# Substitutions in a minibinder against an Imm8 family immunity protein

The binder covered a patch of strands and adjoining loops on an Imm8 family immunity protein from Hyphomicrobiales, a surface mixing aromatic and charged side chains. All structures and binding outcomes described here were computational predictions, and none came from an assay.

Target, possibly one domain of the protein: MIKPELKRLHSPDHFDLHNLTIDERTPFSILVQAMFSPEGEDGEESFDVVVCNSLWVTNEAKRAAFSGRHHLIVDHFDVKEIRAFWQQIAAQSTGATWAEVGAKFGRYGKWEFEDYVDGYER

Starting binder, 67 residues: MERVRHRRVRRLEEEGGRVWIYGYYDEDGSLVAAEFRPSRKGDPLSRAFENLSPEERIELARRFLRR

Folding the sequences together gives this model.
């Protein structure tokens, strides 16, 4: 029943994702936060994905076993494709509660409220 | 509608709330606007920012976006 709405895409590490200068022939990784909340509501909760290429993944795997959780592997860095990725997930991930939607999104990006304890009992 | 070239984002997390701080910069690198958006609607921390003028938002955001 609850429909997620993509509010913004950004990176805390880069001023302008659309104008990044990236040599895609070398390893790269870029943290991209997809900001979502229920359609028609104020708010935006982050779902973090490290957008990276196969060269970067190979280098990480040489260091130690690498789970790949919350990584998006791409051939090139393209904000339109990253937006399309999240919009497809959003279209497939409705739920009766926002917590249910957030948990589904958590399969792909690290939710800012994943494992969150809201101060109750702590 | 101004010539906003860049934005920066930071999350302010305090007991009781989480608020995203957006700074908008012009071509010269000057901070020309700022927004404060709660992670969740009704966030108690966001009330502190609710009635700030545009100029007050810029001054406050500058403090958080420096680092």
């Amino acid at each position: 029943m609850i429909k997620p709405e993509l509010k913004r895409l950004h990176s805390p590490d880069h001023f302008d994702l659309h104008n990044l200068t990236i040599d895609e022939r070398t390893p790269f990784s870029i943290l991209v936060q997809a900001m979502f909340s229920p359609e028609g509501e104020d708010g935006e909760e982050s779902f973090d994905v490290v957008v990276c290429n196969s060269l970067w993944v190979t280098n990480e795997a040489k260091r130690a076993a690498f789970s790949g959780r919350h990584h998006l592997i791409v051939d090139h860095f393209d904000v339109k494709e990253i937006r399309a990725f999240w919009q497809q997930i959003a279209a497939q991930s409705t739920g009766a509660t926002w917590a249910e939607v957030g948990a589904k999104f958590g399969r792909y990006g690290k939710w800012e409220f994943e494992d969150y304890v809201d101060g109750y009992e702590r | 509608m101004e010539r906003v070239r860049h934005r920066r984002v930071r999350r302010l997390e305090e007991e009781g709330g989480r608020v995203w701080i957006y700074g908008y910069y012009d071509e010269d690198g000057s901070l020309v606007a700022a927004e404060f958006r709660p992670s969740r609607k009704g966030d108690p921390l966001s009330r502190a920012f609710e009635n700030l003028s545009p100029e007050e938002r810029i001054e406050l955001a500058r403090r958080f976006l420096r680092r």

The binder presented three strands and a loop. Strand 1 ran past target H10 and F15. On strand 2, R18 reached target E112, W20 lay against target Q33, M35 and S46, and Y22 met target R8, H10 and E44. Strand 3 and the following loop passed target E44, E45 and F113.

Each mutant was built from, and compared with, the working design, meaning the best one so far. Substitutions always refer to the binder.

## H6E and K41P

H6, on strand 1, rested against target F15, and loop residue K41 formed a salt bridge with target E41. Predicted binding strength seemed higher for the mutant than for the starting design. E6 still touched target F15, P41 lay against target D42, and binder R7 lost its backbone hydrogen bond to target F15. Proline may have stiffened the loop, although neither substitution was isolated. Both were carried forward.

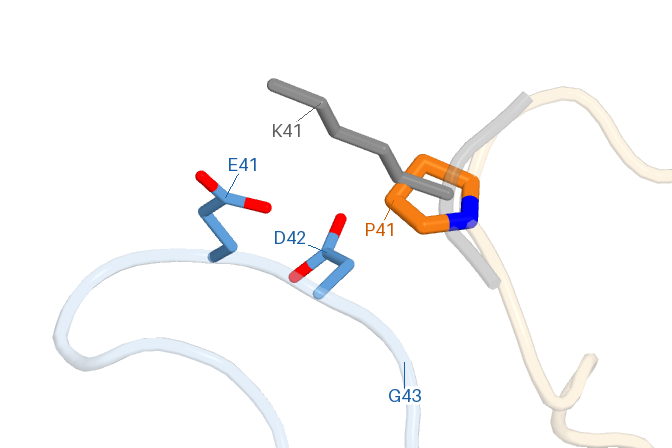
K41P near target E41, D42 and G43, with the old side chain gray, the new one orange and target residues blue. These views use one predicted model apiece and draw its polar contacts as dashes; the text counts only contacts that most of the models share.

## R40G

Loop residue R40 lay against target E45 and F113 and formed a salt bridge with the glutamate. For predicted binding, R40G was strongly detrimental. No reliable bound arrangement emerged. Glycine probably cost both the long side chain's packing and some rigidity in the loop.

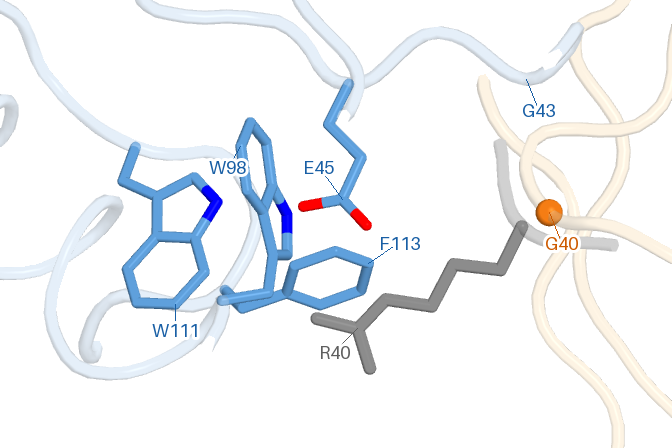
R40G with target G43, E45, W98, W111 and F113.

## R8F, R18N and F36L

Binder R8 touched target F15, R18 paired with target E112 and leaned on target F113, and F36, on strand 3, had no lasting target contact. The predicted effect of these substitutions was weaker binding. The mutant could not be placed with confidence, and the loss could not be assigned to any one change.

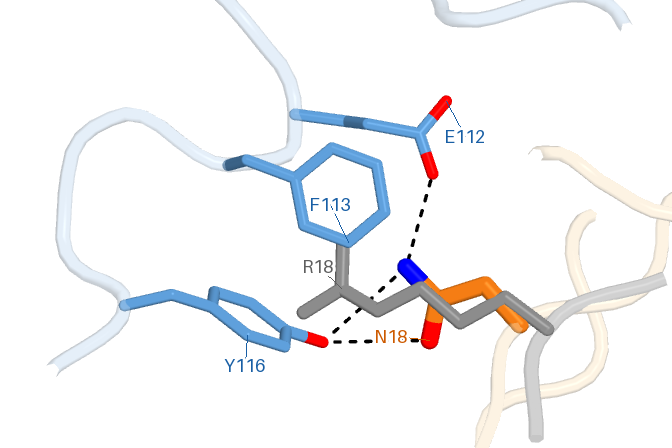
R18N beside target E112, F113 and Y116.

## R7I, R37I and E50K

R7 and R37 both sat near the like charge of target R8. R7 also hydrogen-bonded to the backbone of target L9, R37 touched target R8 and E44, and helix residue E50 had no regular partner. With these substitutions, affinity was predicted to increase.

I7 restored the backbone bond to target F15, I37 lay against target G43 and E44, and K50 remained unengaged. Binder R5 gained a salt bridge to target D16, while binder V9 and R40 reached target P12 and Y120, respectively. Relief of repulsion around target R8 was a plausible cause, though no substitution was tested separately. All three entered the working design.

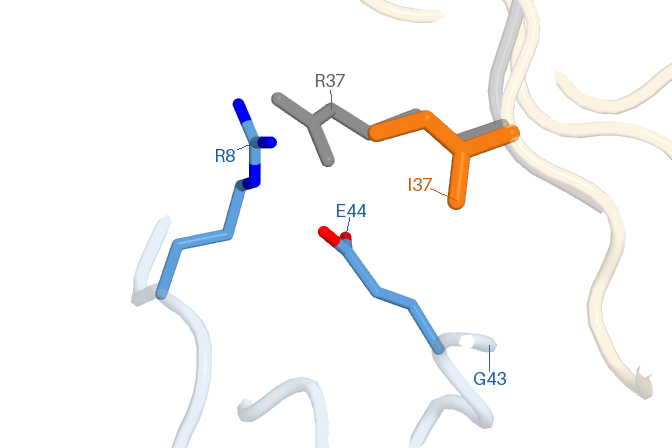
R37I beside target R8, G43 and E44.

## R18N

R18 bound both the side chain and backbone of target E112 and lay against target F113 and Y116. Modelled binding seemed far weaker for this mutant than for the working design. N18 kept a hydrogen bond to target E112 and contact with target F113, but lost the salt bridge and target Y116. Binder R5 also released target D16. In this background, the shorter, neutral side chain apparently could not replace arginine.

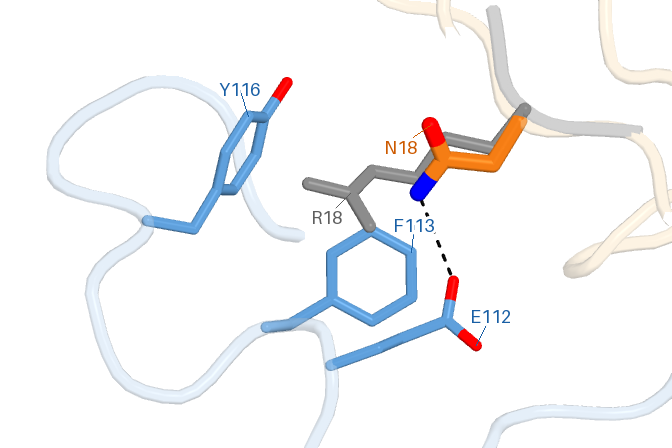
R18N with target E112, F113 and Y116.

## A33E

A33, on strand 3, made no persistent target contact. For computed binding, A33E was highly detrimental. E33 found no partner either, yet binder R5, V9 and W20 lost interactions with target D16, P12 and E112, respectively. The larger, charged side chain may have disturbed the binder's sheet.

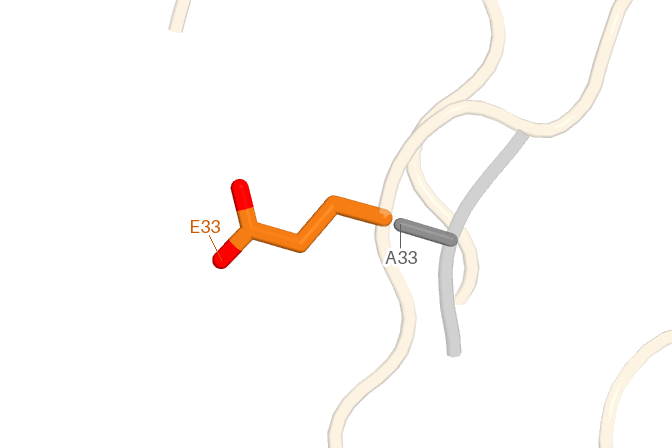
A33E, with no target residue close enough to draw.

## E6K

E6 rested against target F15. The expected effect of reversing its charge was much weaker binding. The model gave no trustworthy complex. Lysine may have been unwelcome on an arginine-rich strand, but the contacts did not establish a cause.

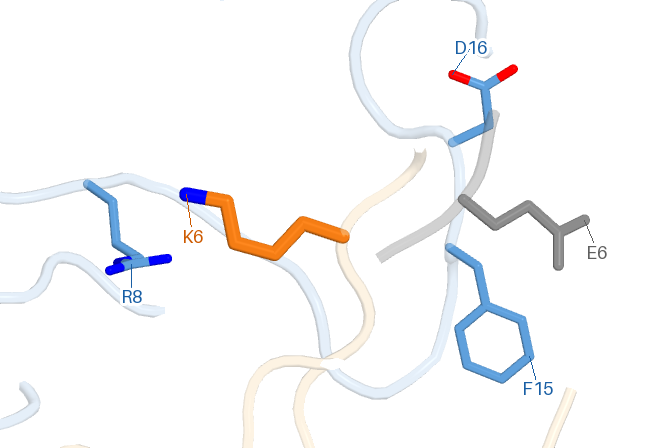
E6K laid onto the earlier design's pose, near target R8, F15 and D16.

## R5G, E6K, R18P and R40A

R5 paired with target D16, E6 touched target F15, and R18 engaged target E112, F113 and Y116. R40 paired with target E45 and lay against target F113, Y120 and R122. With all four replaced, affinity was expected to fall sharply. No dependable binding mode appeared. E6K had been damaging alone, and glycine and proline, both poor strand formers, may have added to the harm.

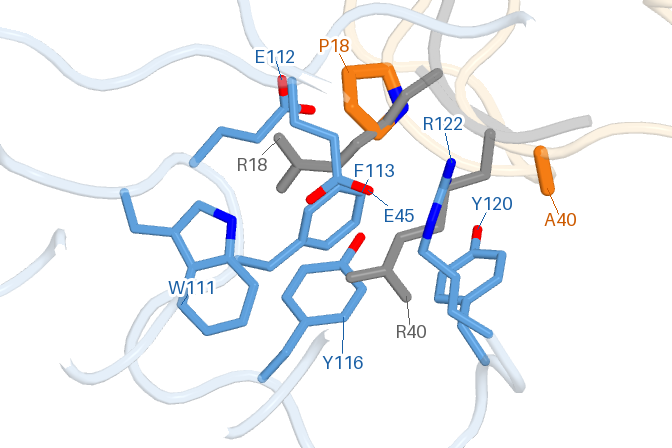
R40A and R18P laid onto the earlier pose, with target E45, E112, F113, Y116 and Y120 among the residues drawn.

## R5N, G16A, E35F and R40H

R5, E35 and R40 formed salt bridges with target D16, R8 and E45, respectively, while loop residue G16 had no regular partner. Predicted binding seemed far weaker than for the working design. The mutant's position was uncertain. Removing several charge pairs together was a plausible cause.

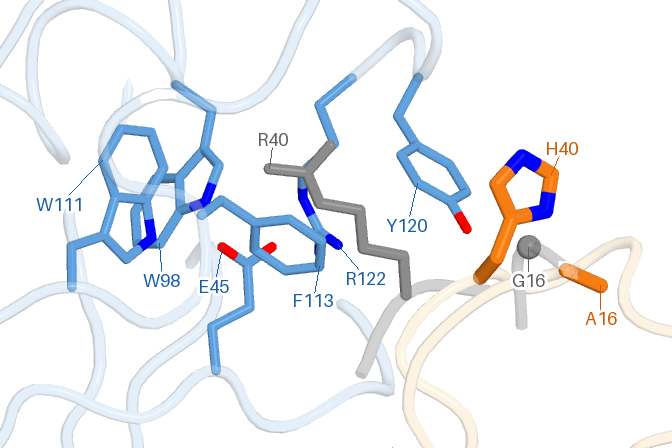
R40H and G16A laid onto the earlier pose, with target E45, F113, Y120 and R122 among the residues drawn.

## E14L

Loop residue E14 had no lasting contact with the target. For predicted binding, E14L was strongly detrimental. L14 made no contact either, but binder S39 lost its backbone bond to target E44, and R40 let go of target E45. The contacts did not explain these remote effects.

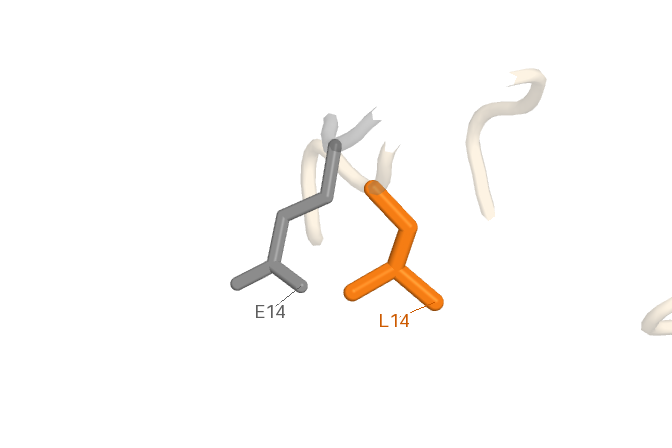
E14L, with no target residue near enough to show.

## R8F, R18N and F36L on the updated working design

Binder R8 touched target F15, R18 engaged target E112, F113 and Y116, and F36 had no regular partner. The computed effect this time was much weaker binding. Neither F8 nor L36 held a target contact, N18 only grazed target F113, and binder R5 lost its salt bridge. R18N alone had been very costly in this background and may have accounted for much of the loss.

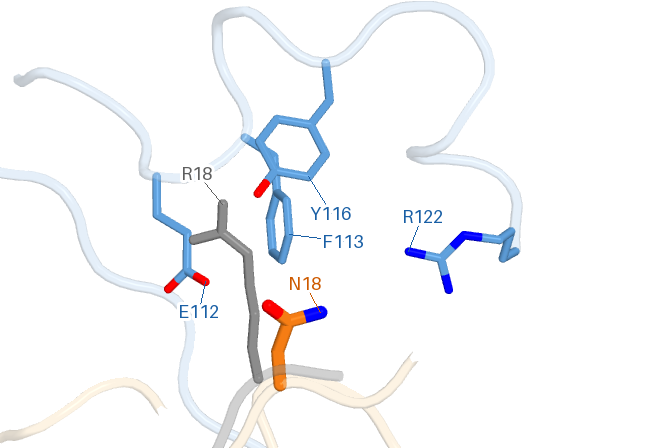
R18N near target E112, F113, Y116 and R122.

## R8F and N51S

Binder R8 lay against target F15, and helix residue N51 made no persistent contact. With this pair, affinity was predicted to decrease greatly. F8 still touched target F15 and S51 stayed unengaged, but binder R5 lost its salt bridge and R40 its packing against target E45. Pairing two aromatic rings evidently did not ensure a gain, though the responsible substitution remained unclear.

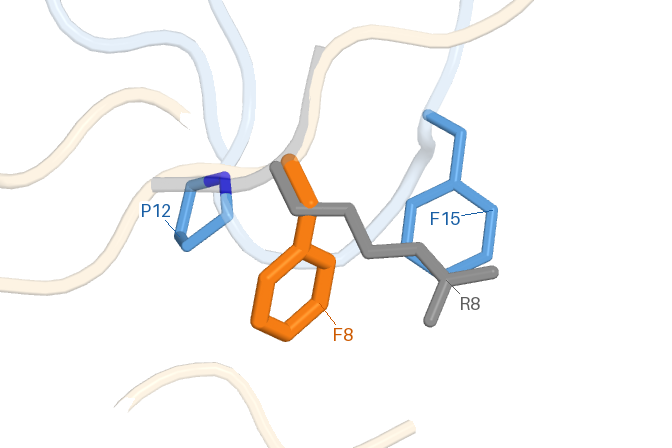
R8F beside target P12 and F15.

## L45R

Binder L45, in helix 1, had no regular target partner. Computed binding strength seemed higher for the mutant than for the working design. R45 formed a salt bridge with target D118 and lay against target Y120, while binder R40 withdrew from target Y120 and the like-charged R122. Binder G16 gained a hydrogen bond to target Y116, and W20 packed against target H10 and E112. Arginine's length and charge probably let it reach an acidic edge that leucine could not use. L45R was kept.

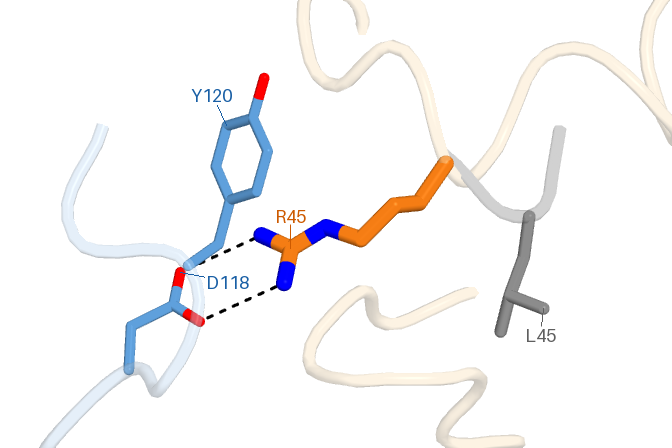
L45R with target D118 and Y120.

## M1Q, E14L, R18N and P41A

M1 and E14 had no lasting target contacts, R18 engaged target E112, F113 and Y116, and P41 touched target D42 and G43. For predicted binding, the combination was beneficial, and it became the working design.

Q1 and L14 stayed unengaged, N18 hydrogen-bonded to target E112, and A41 touched target E41. Binder G42 and S46 gained hydrogen bonds to target D42, and R40 returned to target Y120, although binder R11, G16 and P38 lost polar contacts. E14L and R18N had each been very damaging alone in an earlier background, so their effects apparently depended on context. A resettled loop around binder position 41 may have compensated, but no single substitution could be credited.

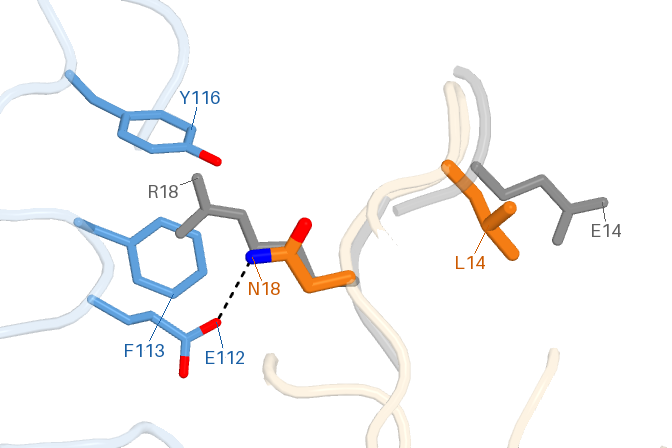
R18N and E14L, with target E112, F113 and Y116.

## R8M, N18L and R40E

Binder R8 touched target F15, N18 hydrogen-bonded to target E112, and R40 lay against target F113 and Y120. The predicted effect of these substitutions was much weaker binding. No credible complex was obtained. Leucine's side chain could not hydrogen-bond, and glutamate may have been repelled by target E45.

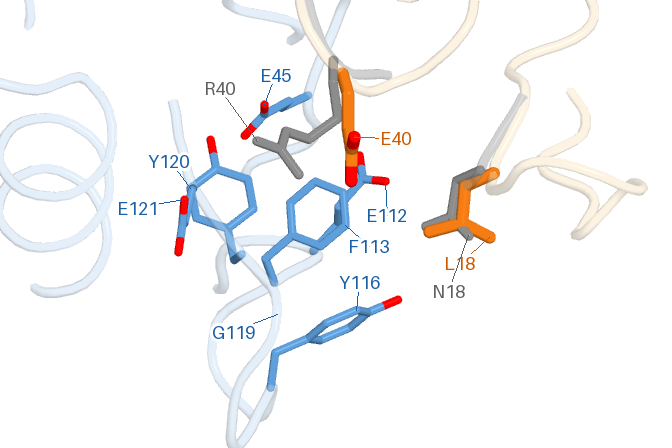
R40E and N18L laid onto the earlier pose, with target E45, E112, F113 and Y120 among the residues drawn.

## Y22L and R66E

Y22 lay against target R8, H10 and E44 and hydrogen-bonded to the latter two, while R66, near the C terminus, had no regular partner. With both replaced, affinity was expected to drop steeply. The model could not settle on a placement. Losing tyrosine's ring and hydroxyl was the likelier cause, though it was not isolated.

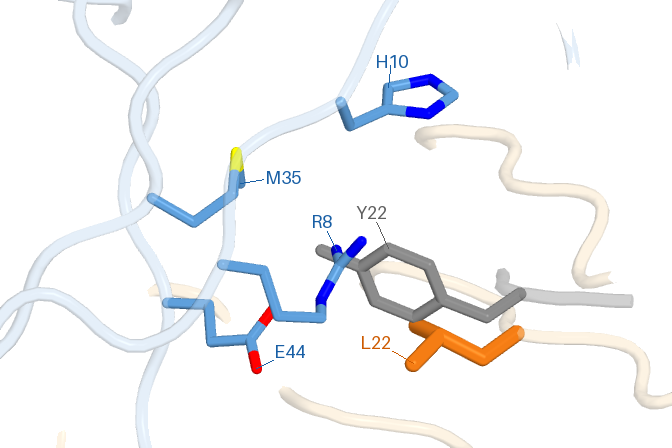
Y22L among target R8, H10, M35 and E44.

## E35A, S39I and R40K

E35 paired with target R8, S39 hydrogen-bonded to target E44 and E112 and touched target F113, and R40 lay against target F113 and Y120. Predicted binding seemed far weaker than for the working design. The bound arrangement was unreliable. Losing a charge pair and a hydroxyl may both have contributed, and lysine's own effect could not be separated.

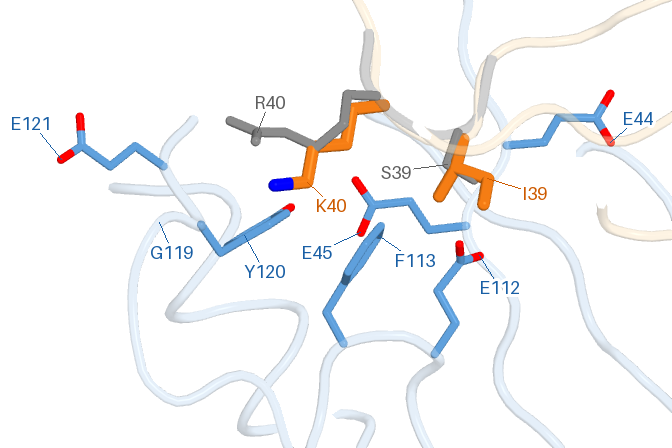
S39I and R40K laid onto the earlier pose, with target E44, E112, F113 and Y120 among the residues drawn.

## Y22R

Y22 bridged target R8, H10 and E44. For modelled binding, Y22R was severely detrimental. No convincing complex emerged. Like leucine, arginine lacked the phenol ring that seemed to suit this site, and it may also have been repelled by target R8.

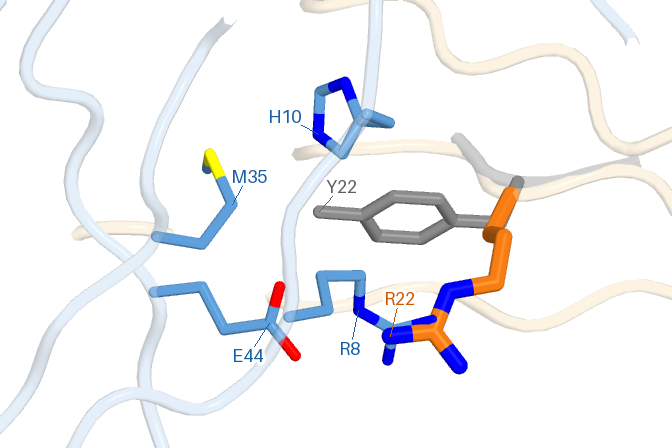
Y22R laid onto the earlier pose, among target R8, H10, M35 and E44.

## S39H

S39 shared a backbone hydrogen bond with target E44, bonded to target E112 and touched target F113. The modelled effect of S39H was much weaker binding. H39 kept both bonds but lost target F113. Binder W20 shifted from target H10 toward E44 and P38 regained a backbone bond, while binder N18 and V9 lost target E112 and P12, respectively. The bulkier ring probably displaced its neighbours.

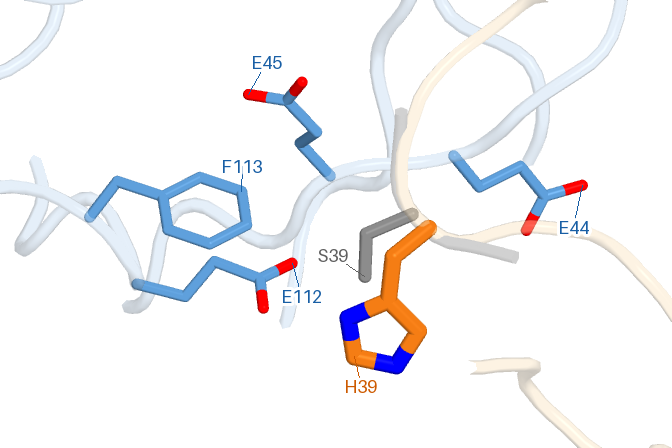
S39H with target E44, E45, E112 and F113.

## The final design and the target's preferences

The best design overall came from the M1Q, E14L, R18N and P41A mutant. It had a confidently modelled interface and was predicted to bind far better than the start. Relative to that start, it carried M1Q, H6E, R7I, E14L, R18N, R37I, K41A, L45R and E50K.

Final binder: QERVREIRVRRLELEGGNVWIYGYYDEDGSLVAAEFIPSRAGDPRSRAFKNLSPEERIELARRFLRR

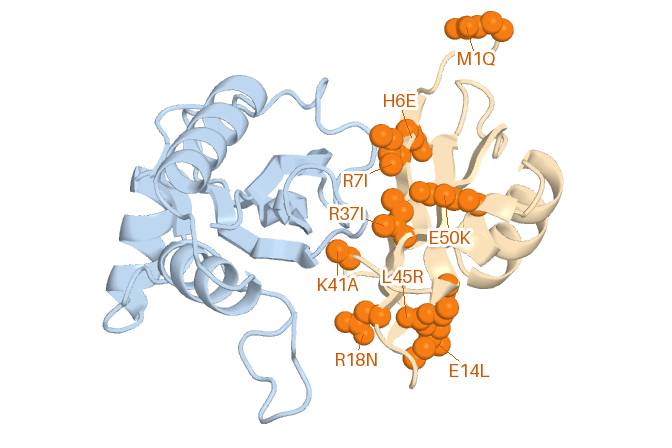
The final complex, with the target pale blue, the binder pale orange and side chains that differ from the start as orange spheres.

The predictions favored an aromatic core: tyrosine at binder position 22 against target R8, H10 and E44, beside W20, which was never varied, against target Q33, M35 and E112. They favored a small hydrogen-bonding residue at binder position 39 and arginine at 40 against target F113 and Y120. Binder position 18 suited a donor for target E112, either arginine or, in one context only, asparagine.

Around target R8, the favored designs had isoleucines at binder positions 7 and 37 and retained E35. They also kept binder R5 opposite target D16, and binder E6 and R8 against target F15. Arginine at binder position 45 helped when introduced, although its contacts did not persist in the final model.

The predictions argued against extra positive charge at binder positions 6 and 22, bulk at 39, glycine at 40, and glutamate at 33, even though that position made no steady contact with the target.